# Reading a minibinder interface on a Fusarium Y3-like domain

The surface this binder covers is mostly helical, formed by two stretches of the target and a few neighbouring loop and strand residues. The target is a glycan binding protein Y3-like domain-containing protein from Fusarium, and the binder is an 84-residue helical minibinder. All structures and effects here come from computation, not from experiment.

Target sequence: MKLTSFLITIGASSAAAFPNTLHKRDCHESGVTWGAEKFLALQTAQEYCDGKINRPFTTAGQYINKCVNLSSNKKMDFFLRYDSEIPADGPPHAVEKNLCTEYFHREINGCDHGGRSSYPATEGAGALTFSADPNEGNCA

Starting binder: QPEFLSRLSPEDRRAYQAMQQFMESPDPDSPEARRNAEAFFAHQARQNGREDAIAQIRQAIEYVRRNGRASRYLERLLRRLEAQ

Predicted starting complex, target first:
Amino acid sequence: MKLTSFLITIGASSAAAFPNTLHKRDCHESGVTWGAEKFLALQTAQEYCDGKINRPFTTAGQYINKCVNLSSNKKMDFFLRYDSEIPADGPPHAVEKNLCTEYFHREINGCDHGGRSSYPATEGAGALTFSADPNEGNCA
Amino acid sequence: QPEFLSRLSPEDRRAYQAMQQFMESPDPDSPEARRNAEAFFAHQARQNGREDAIAQIRQAIEYVRRNGRASRYLERLLRRLEAQ
């Protein structure tokens, strides 16, 4: 098995950073694809990363789920989870719009059937998990 | 070289980067935006067929319109593909 990532100590977050090469990606391998709705999915992620899905987080493990209809029989289920500790008496932690958009776009463009990726904390950003999935049907 | 990008075919990587750059562009009709849109939608036509690419171009035209803009290039591209 080929090693595919650099090992990095997250402690002080002071050594060489490997933000894009030290994440866990889990693409779905079957089921509904983005297909003809790929551009709309990308647009939806960009729109929601403007305060709808990247609202400030107050606790580790907190996440925001969204569902958006892409067509009459295809929907997008997506979420953003904040995985780092947040001091109880500290300010809420926001996820920057451009980072939010980029990482959802990776799931849409990188996983034909949708996927989920986790990213370790880096200098200036907490650990995060992004998921975007095309599914049959309509949002509830 | 991020692991994410290395797992994409060269063709898929170019299309991914083109779409990202198109969506970040302040002018959807700039020479750069036109090249990026062409690259992405041509890729979609090859991968998913002409009808899927047409549907996505219509989505992009609506996206541009909702942001108070227009793209003459996207409208011409749509007509070109529909005429085939």

Each candidate is made from, and compared with, the parent, meaning the best design so far. Substitutions are always in the binder.

## Candidate 1

Gln44, in helix 3, only grazes the target's Lys38. Which way does predicted affinity move with Gln44 to Arg?

Prediction: Sharply downward. No reliable binding arrangement emerges. Placing a positive charge beside Lys38 probably causes repulsion.

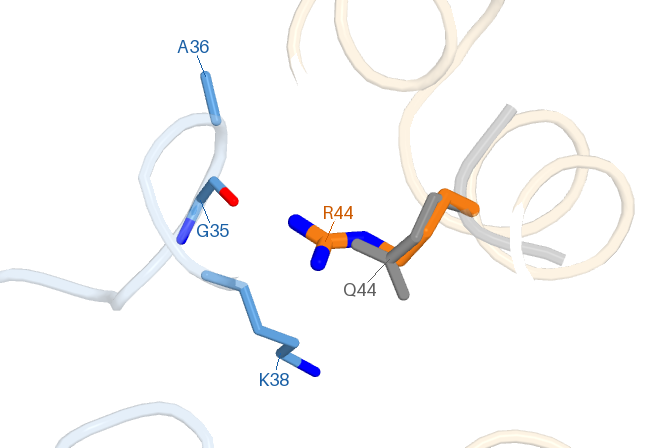
Gln44 to Arg, overlaid on the parent's pose near Gly35, Ala36 and Lys38, with the old side chain gray, the new one orange and target residues blue. Only one of the repeated predictions is pictured each time, with dashes for its possible hydrogen bonds; the text goes by what most predictions agree on, which may be fewer bonds.

## Candidate 2

Gln56, in helix 4, rests against the target's Ala36, Lys38 and Phe39 and hydrogen-bonds to the Phe39 backbone. Does Gln56 to Ala enhance predicted binding?

Prediction: No, it greatly reduces binding. The complex cannot be modelled with confidence. Alanine lacks both glutamine's reach and its hydrogen-bonding amide, a likely explanation.

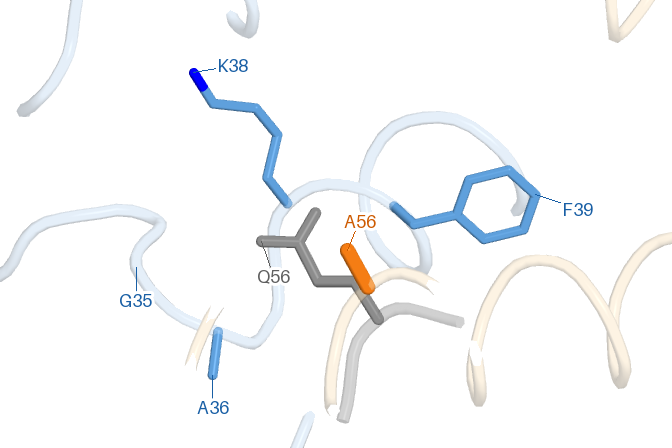
Gln56 to Ala, overlaid on the parent's pose beside target Ala36, Lys38 and Phe39.

## Candidate 3

Asp52, in helix 4, lies against Ala36 in a target loop. Is Asp52 to Tyr expected to bind better or worse than the parent?

Prediction: Much worse. The binder's placement becomes uncertain, perhaps because the ring is too bulky for this spot.

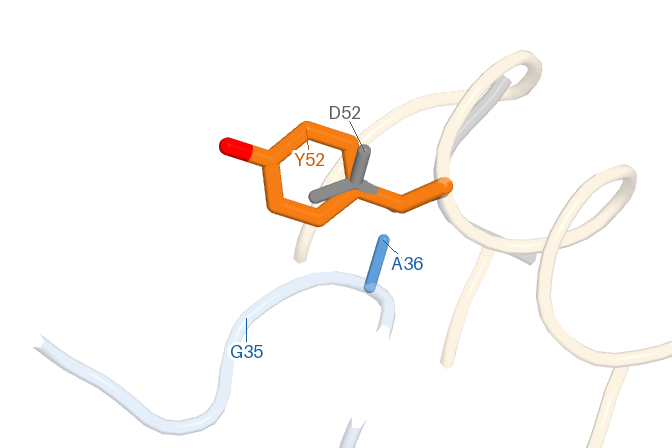
Asp52 to Tyr with target Gly35 and Ala36.

## Candidate 4

Pro2, in the binder's opening loop, brushes the target's Asn20, while Glu24, in helix 2, has no lasting contact. Are Pro2 to Asp and Glu24 to Asn, together, harmful or helpful?

Prediction: Very helpful, apparently, and this becomes the parent. Asp2 forms a salt bridge with the target's Arg106, and Asn24 skims its Gln46, although the binder's Met23 loses a backbone hydrogen bond to Gln46. The charge pairing is a plausible cause, but neither substitution is tried alone.

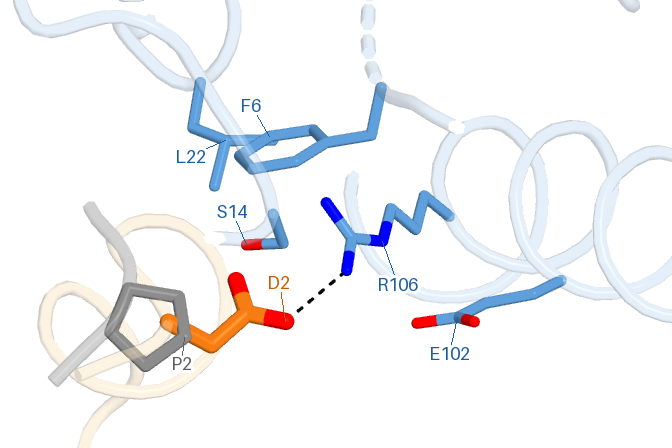
Pro2 to Asp near target Leu22, Glu102 and Arg106, with the old binder overlaid on the new pose.

## Candidate 5

Asp52 still sits against the target's Ala36. Where does predicted affinity go with Asp52 to Glu?

Prediction: Downward. Glu52 touches Gly35 as well as Ala36, but the binder's Gln56 loses its hydrogen bond to the Phe39 backbone. The charge is unchanged, so the extra length seems responsible.

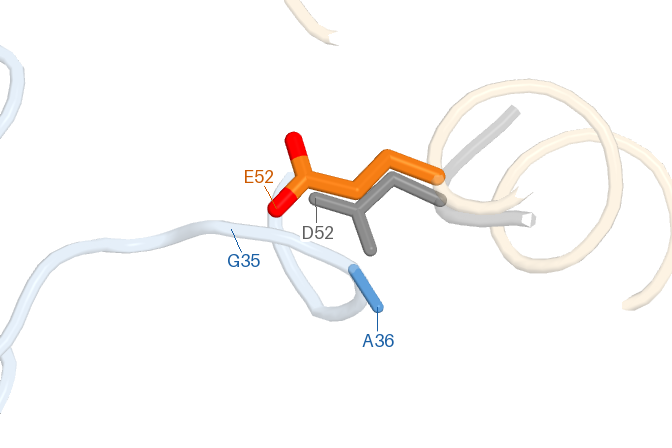
Asp52 to Glu with target Gly35 and Ala36.

## Candidate 6

Arg7, in helix 1, has no consistent target partner, and Asp52 meets the target's Ala36. Does combining Arg7 to Asn with Asp52 to Phe enhance predicted binding?

Prediction: No, it reduces binding severely. No dependable complex is found. Bulk at position 52 would fit the earlier results, though Asn7 may share the blame.

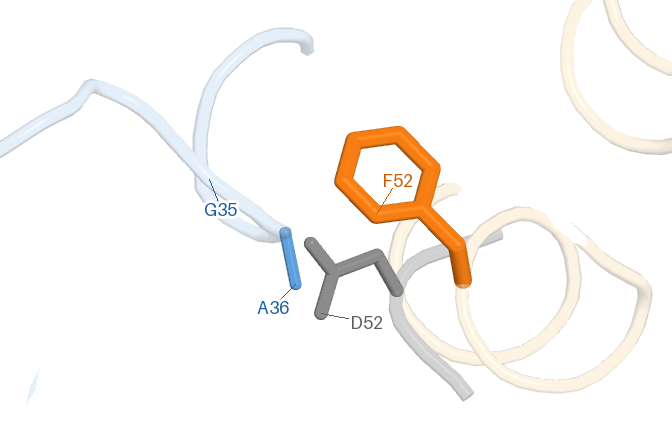
Asp52 to Phe with target Gly35 and Ala36.

## Candidate 7

The parent now carries Asp2 and Asn24, with Asp52 against the target's Ala36. In this setting, does Asp52 to Tyr leave modelled binding better or worse?

Prediction: Worse. This time the complex can be modelled, with Tyr52 against Gly35 and Ala36. As with glutamate, Gln56 loses its bond to the target's Phe39 backbone, suggesting that larger residues here disturb the neighbouring helical turn.

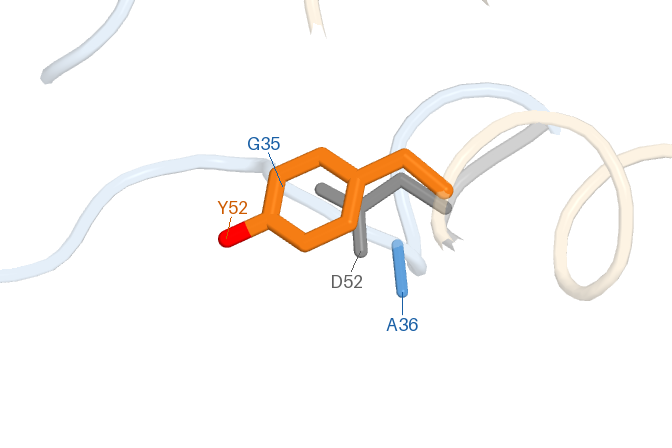
Asp52 to Tyr beside target Gly35 and Ala36.

## Candidate 8

Tyr16, in helix 2, leans on the target's His105 and Asn109. Is Tyr16 to His harmful or helpful?

Prediction: Helpful, apparently, so it is carried forward. His16 keeps those contacts, touches Arg106 and hydrogen-bonds to Glu102 and Asn109. Elsewhere, the binder's Phe40 meets the target's Leu42, and Gln44 settles against Lys38. A compact ring with polar nitrogens seems to suit this polar patch.

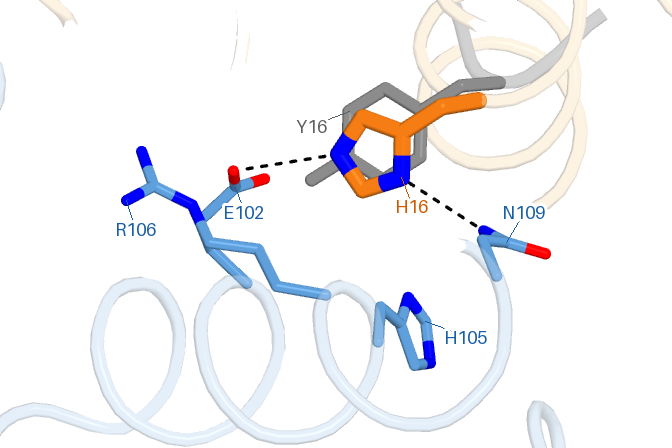
Tyr16 to His among target Glu102, His105, Arg106 and Asn109.

## Candidate 9

Gln44 now lies along the target's Lys38. Which direction does predicted affinity take with Gln44 to Glu?

Prediction: Upward, giving a new parent. Glu44 stays against Lys38 and adds a salt bridge. The binder's Gln59 gains a hydrogen bond to the Phe39 backbone, while Gln56 lets go of Gly35 and Ala36. Given the arginine result, charge complementarity is the likely reason.

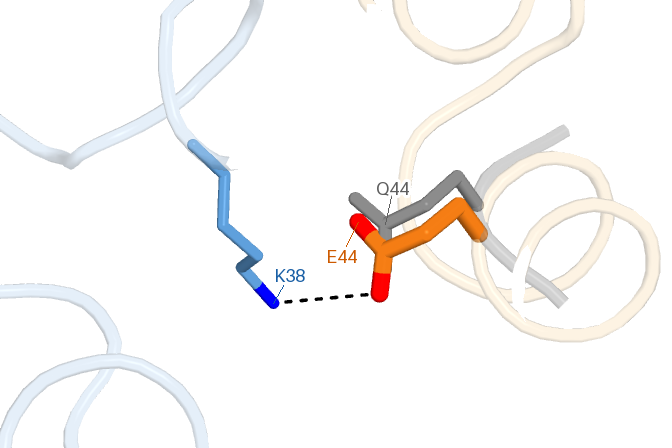
Gln44 to Glu with target Lys38.

## Candidate 10

Gln56 contacts the target's Lys38 and Phe39 and still bonds to the Phe39 backbone. Does Gln56 to Arg enhance predicted binding?

Prediction: No, it reduces binding greatly. The binder finds no convincing position. Arginine may be too long to reproduce the backbone bond, and it brings positive charge near Lys38.

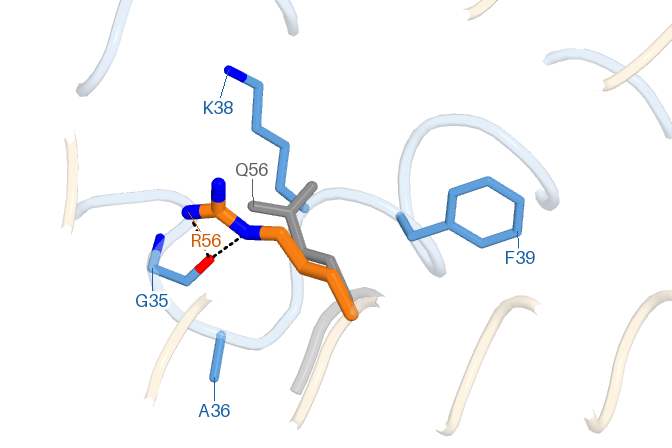
Gln56 to Arg with target Ala36, Lys38 and Phe39.

## Candidate 11

Phe4, in helix 1, rests on the target's Arg106. Should Phe4 to Tyr bind better or worse than the parent?

Prediction: Neither; binding looks about equal, and Phe4 stays. Tyr4 also reaches the target's Arg25, but the binder's Gln20 loses packing against Glu102 and His105. These changes may cancel.

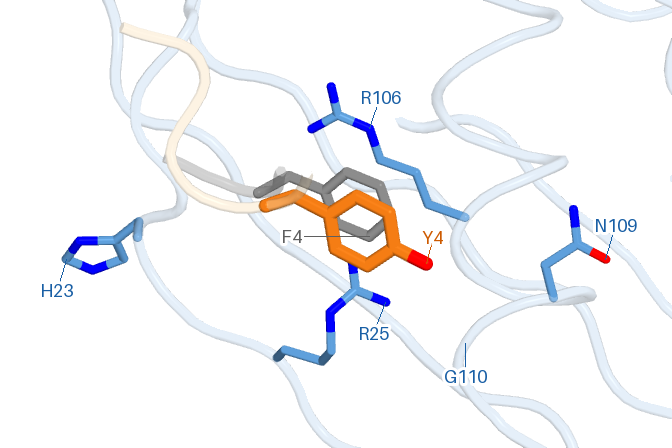
Phe4 to Tyr near target Arg25, Arg106 and Asn109.

## Candidate 12

His16 hydrogen-bonds to the target's Glu102 and Asn109 and nestles against His105, Arg106 and Asn109. Is His16 to Asp harmful or helpful?

Prediction: Harmful, apparently. Asp16 bonds to His105 and Asn109 but gives up Glu102 and Arg106. The binder shifts, gaining some contacts and losing others, including Phe4 against Arg106. Aspartate probably suffers from lacking a ring and from sharing Glu102's negative charge.

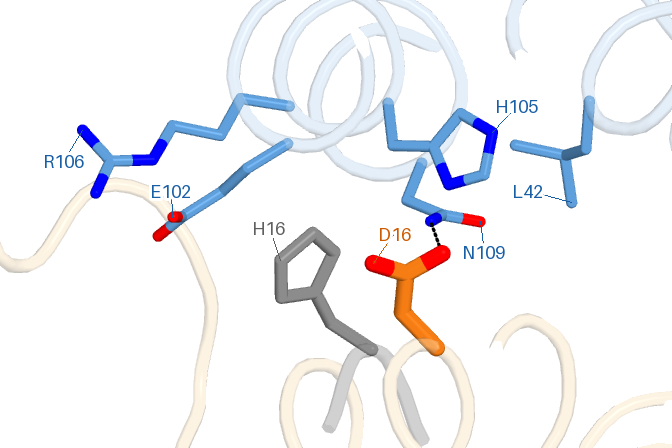
His16 to Asp among target Glu102, His105, Arg106 and Asn109.

## Candidate 13

Met19, in helix 2, touches the target's Leu42 and His105. Which way does predicted affinity move with Met19 to Ser?

Prediction: Upward, and the substitution is kept. Ser19 trades those contacts for a hydrogen bond to the target's Asn109. A small hydroxyl-bearing side chain may fit this polar edge better than a long, greasy one.

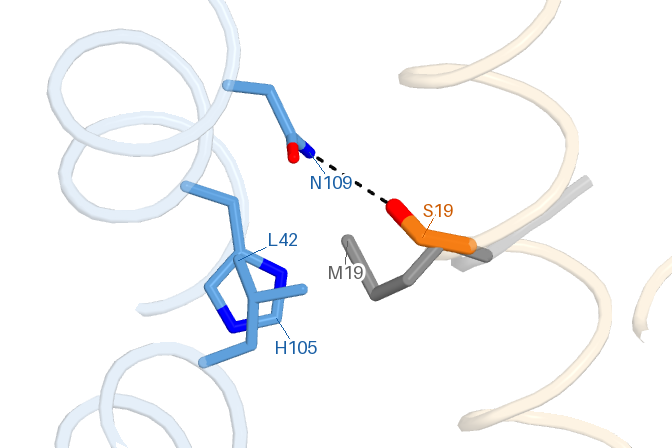
Met19 to Ser near target Leu42, His105 and Asn109.

## Candidate 14

Gln56 retains its contacts with the target's Lys38 and Phe39, backbone hydrogen bond included. Does Gln56 to Leu enhance predicted binding?

Prediction: No, it reduces binding. Leu56 touches Ala36, Lys38 and Phe39 but cannot make the bond. The binder's Phe22 also parts from Phe39, and its Phe40 from Leu42. Alongside alanine and arginine, this suggests that filling the space is no replacement for a well-placed amide.

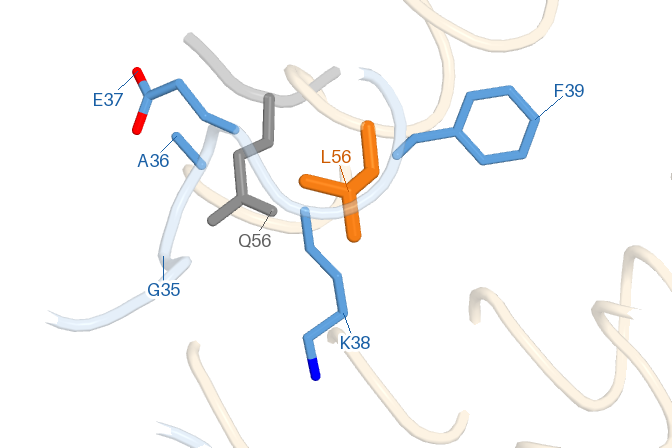
Gln56 to Leu beside target Ala36, Lys38 and Phe39.

## Candidate 15

Ala55, in helix 4, contacts the target's Ala36. Does Ala55 to Ser leave expected binding better or worse than the parent's?

Prediction: Neither; the two look about equal, so Ala55 remains. Ser55 keeps the contact and hydrogen-bonds to the Ala36 backbone. That bond may merely replace one with water.

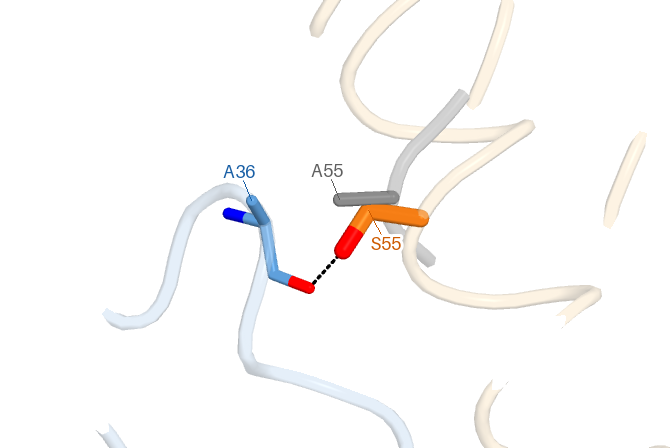
Ala55 to Ser with target Ala36.

## Candidate 16

In helix 4, Tyr63 lies against the target's Phe39 and Gln43 and hydrogen-bonds to Gln46, while Val64 makes no regular contact. Are Tyr63 to Phe and Val64 to Phe, together, harmful or helpful?

Prediction: Neither, apparently, and the parent stands. Phe63 preserves the packing without the hydrogen bond, and Phe64 finds no steady partner. The hydroxyl may be dispensable, though the paired substitution could mask a loss.

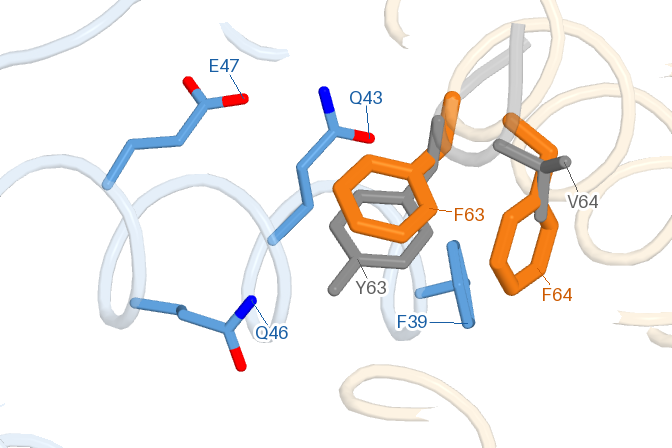
Tyr63 to Phe and Val64 to Phe, with target Phe39, Gln43 and Gln46.

## The best design

Candidate 13 is the best overall, carrying Pro2 to Asp, Tyr16 to His, Met19 to Ser, Glu24 to Asn and Gln44 to Glu. It is predicted to bind far better than the starting design, with a confidently modelled interface.

Final binder: QDEFLSRLSPEDRRAHQASQQFMNSPDPDSPEARRNAEAFFAHEARQNGREDAIAQIRQAIEYVRRNGRASRYLERLLRRLEAQ

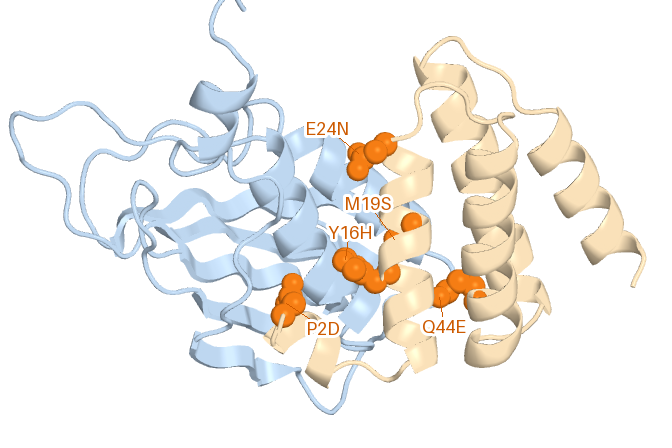
The final complex, with the target pale blue, the binder pale orange and side chains that differ from the start as orange spheres.

## What this target wants

The predictions favor a binder that surrounds the target's Phe39, here with Phe22, Met23, Phe41, Gln56, Gln59, Ala60 and Tyr63. Of these, only positions 56 and 63 are varied: 56 prefers glutamine, which bonds to the Phe39 backbone, and 63 appears content with either aromatic ring tried.

Around that centre, they favor glutamate at binder position 44 opposite Lys38, histidine at 16 linking Glu102 and Asn109, and serine at 19 bonding to Asn109. Aspartate at 2, facing Arg106, looks useful, although its effect is not separated from that of Asn24. Adding a hydroxyl at 4 or 55 makes little difference.

They disfavor arginine near the target's Lys38, aspartate at 16, alanine or leucine at 56, and side chains larger than aspartate at 52, beside the Gly35 and Ala36 loop.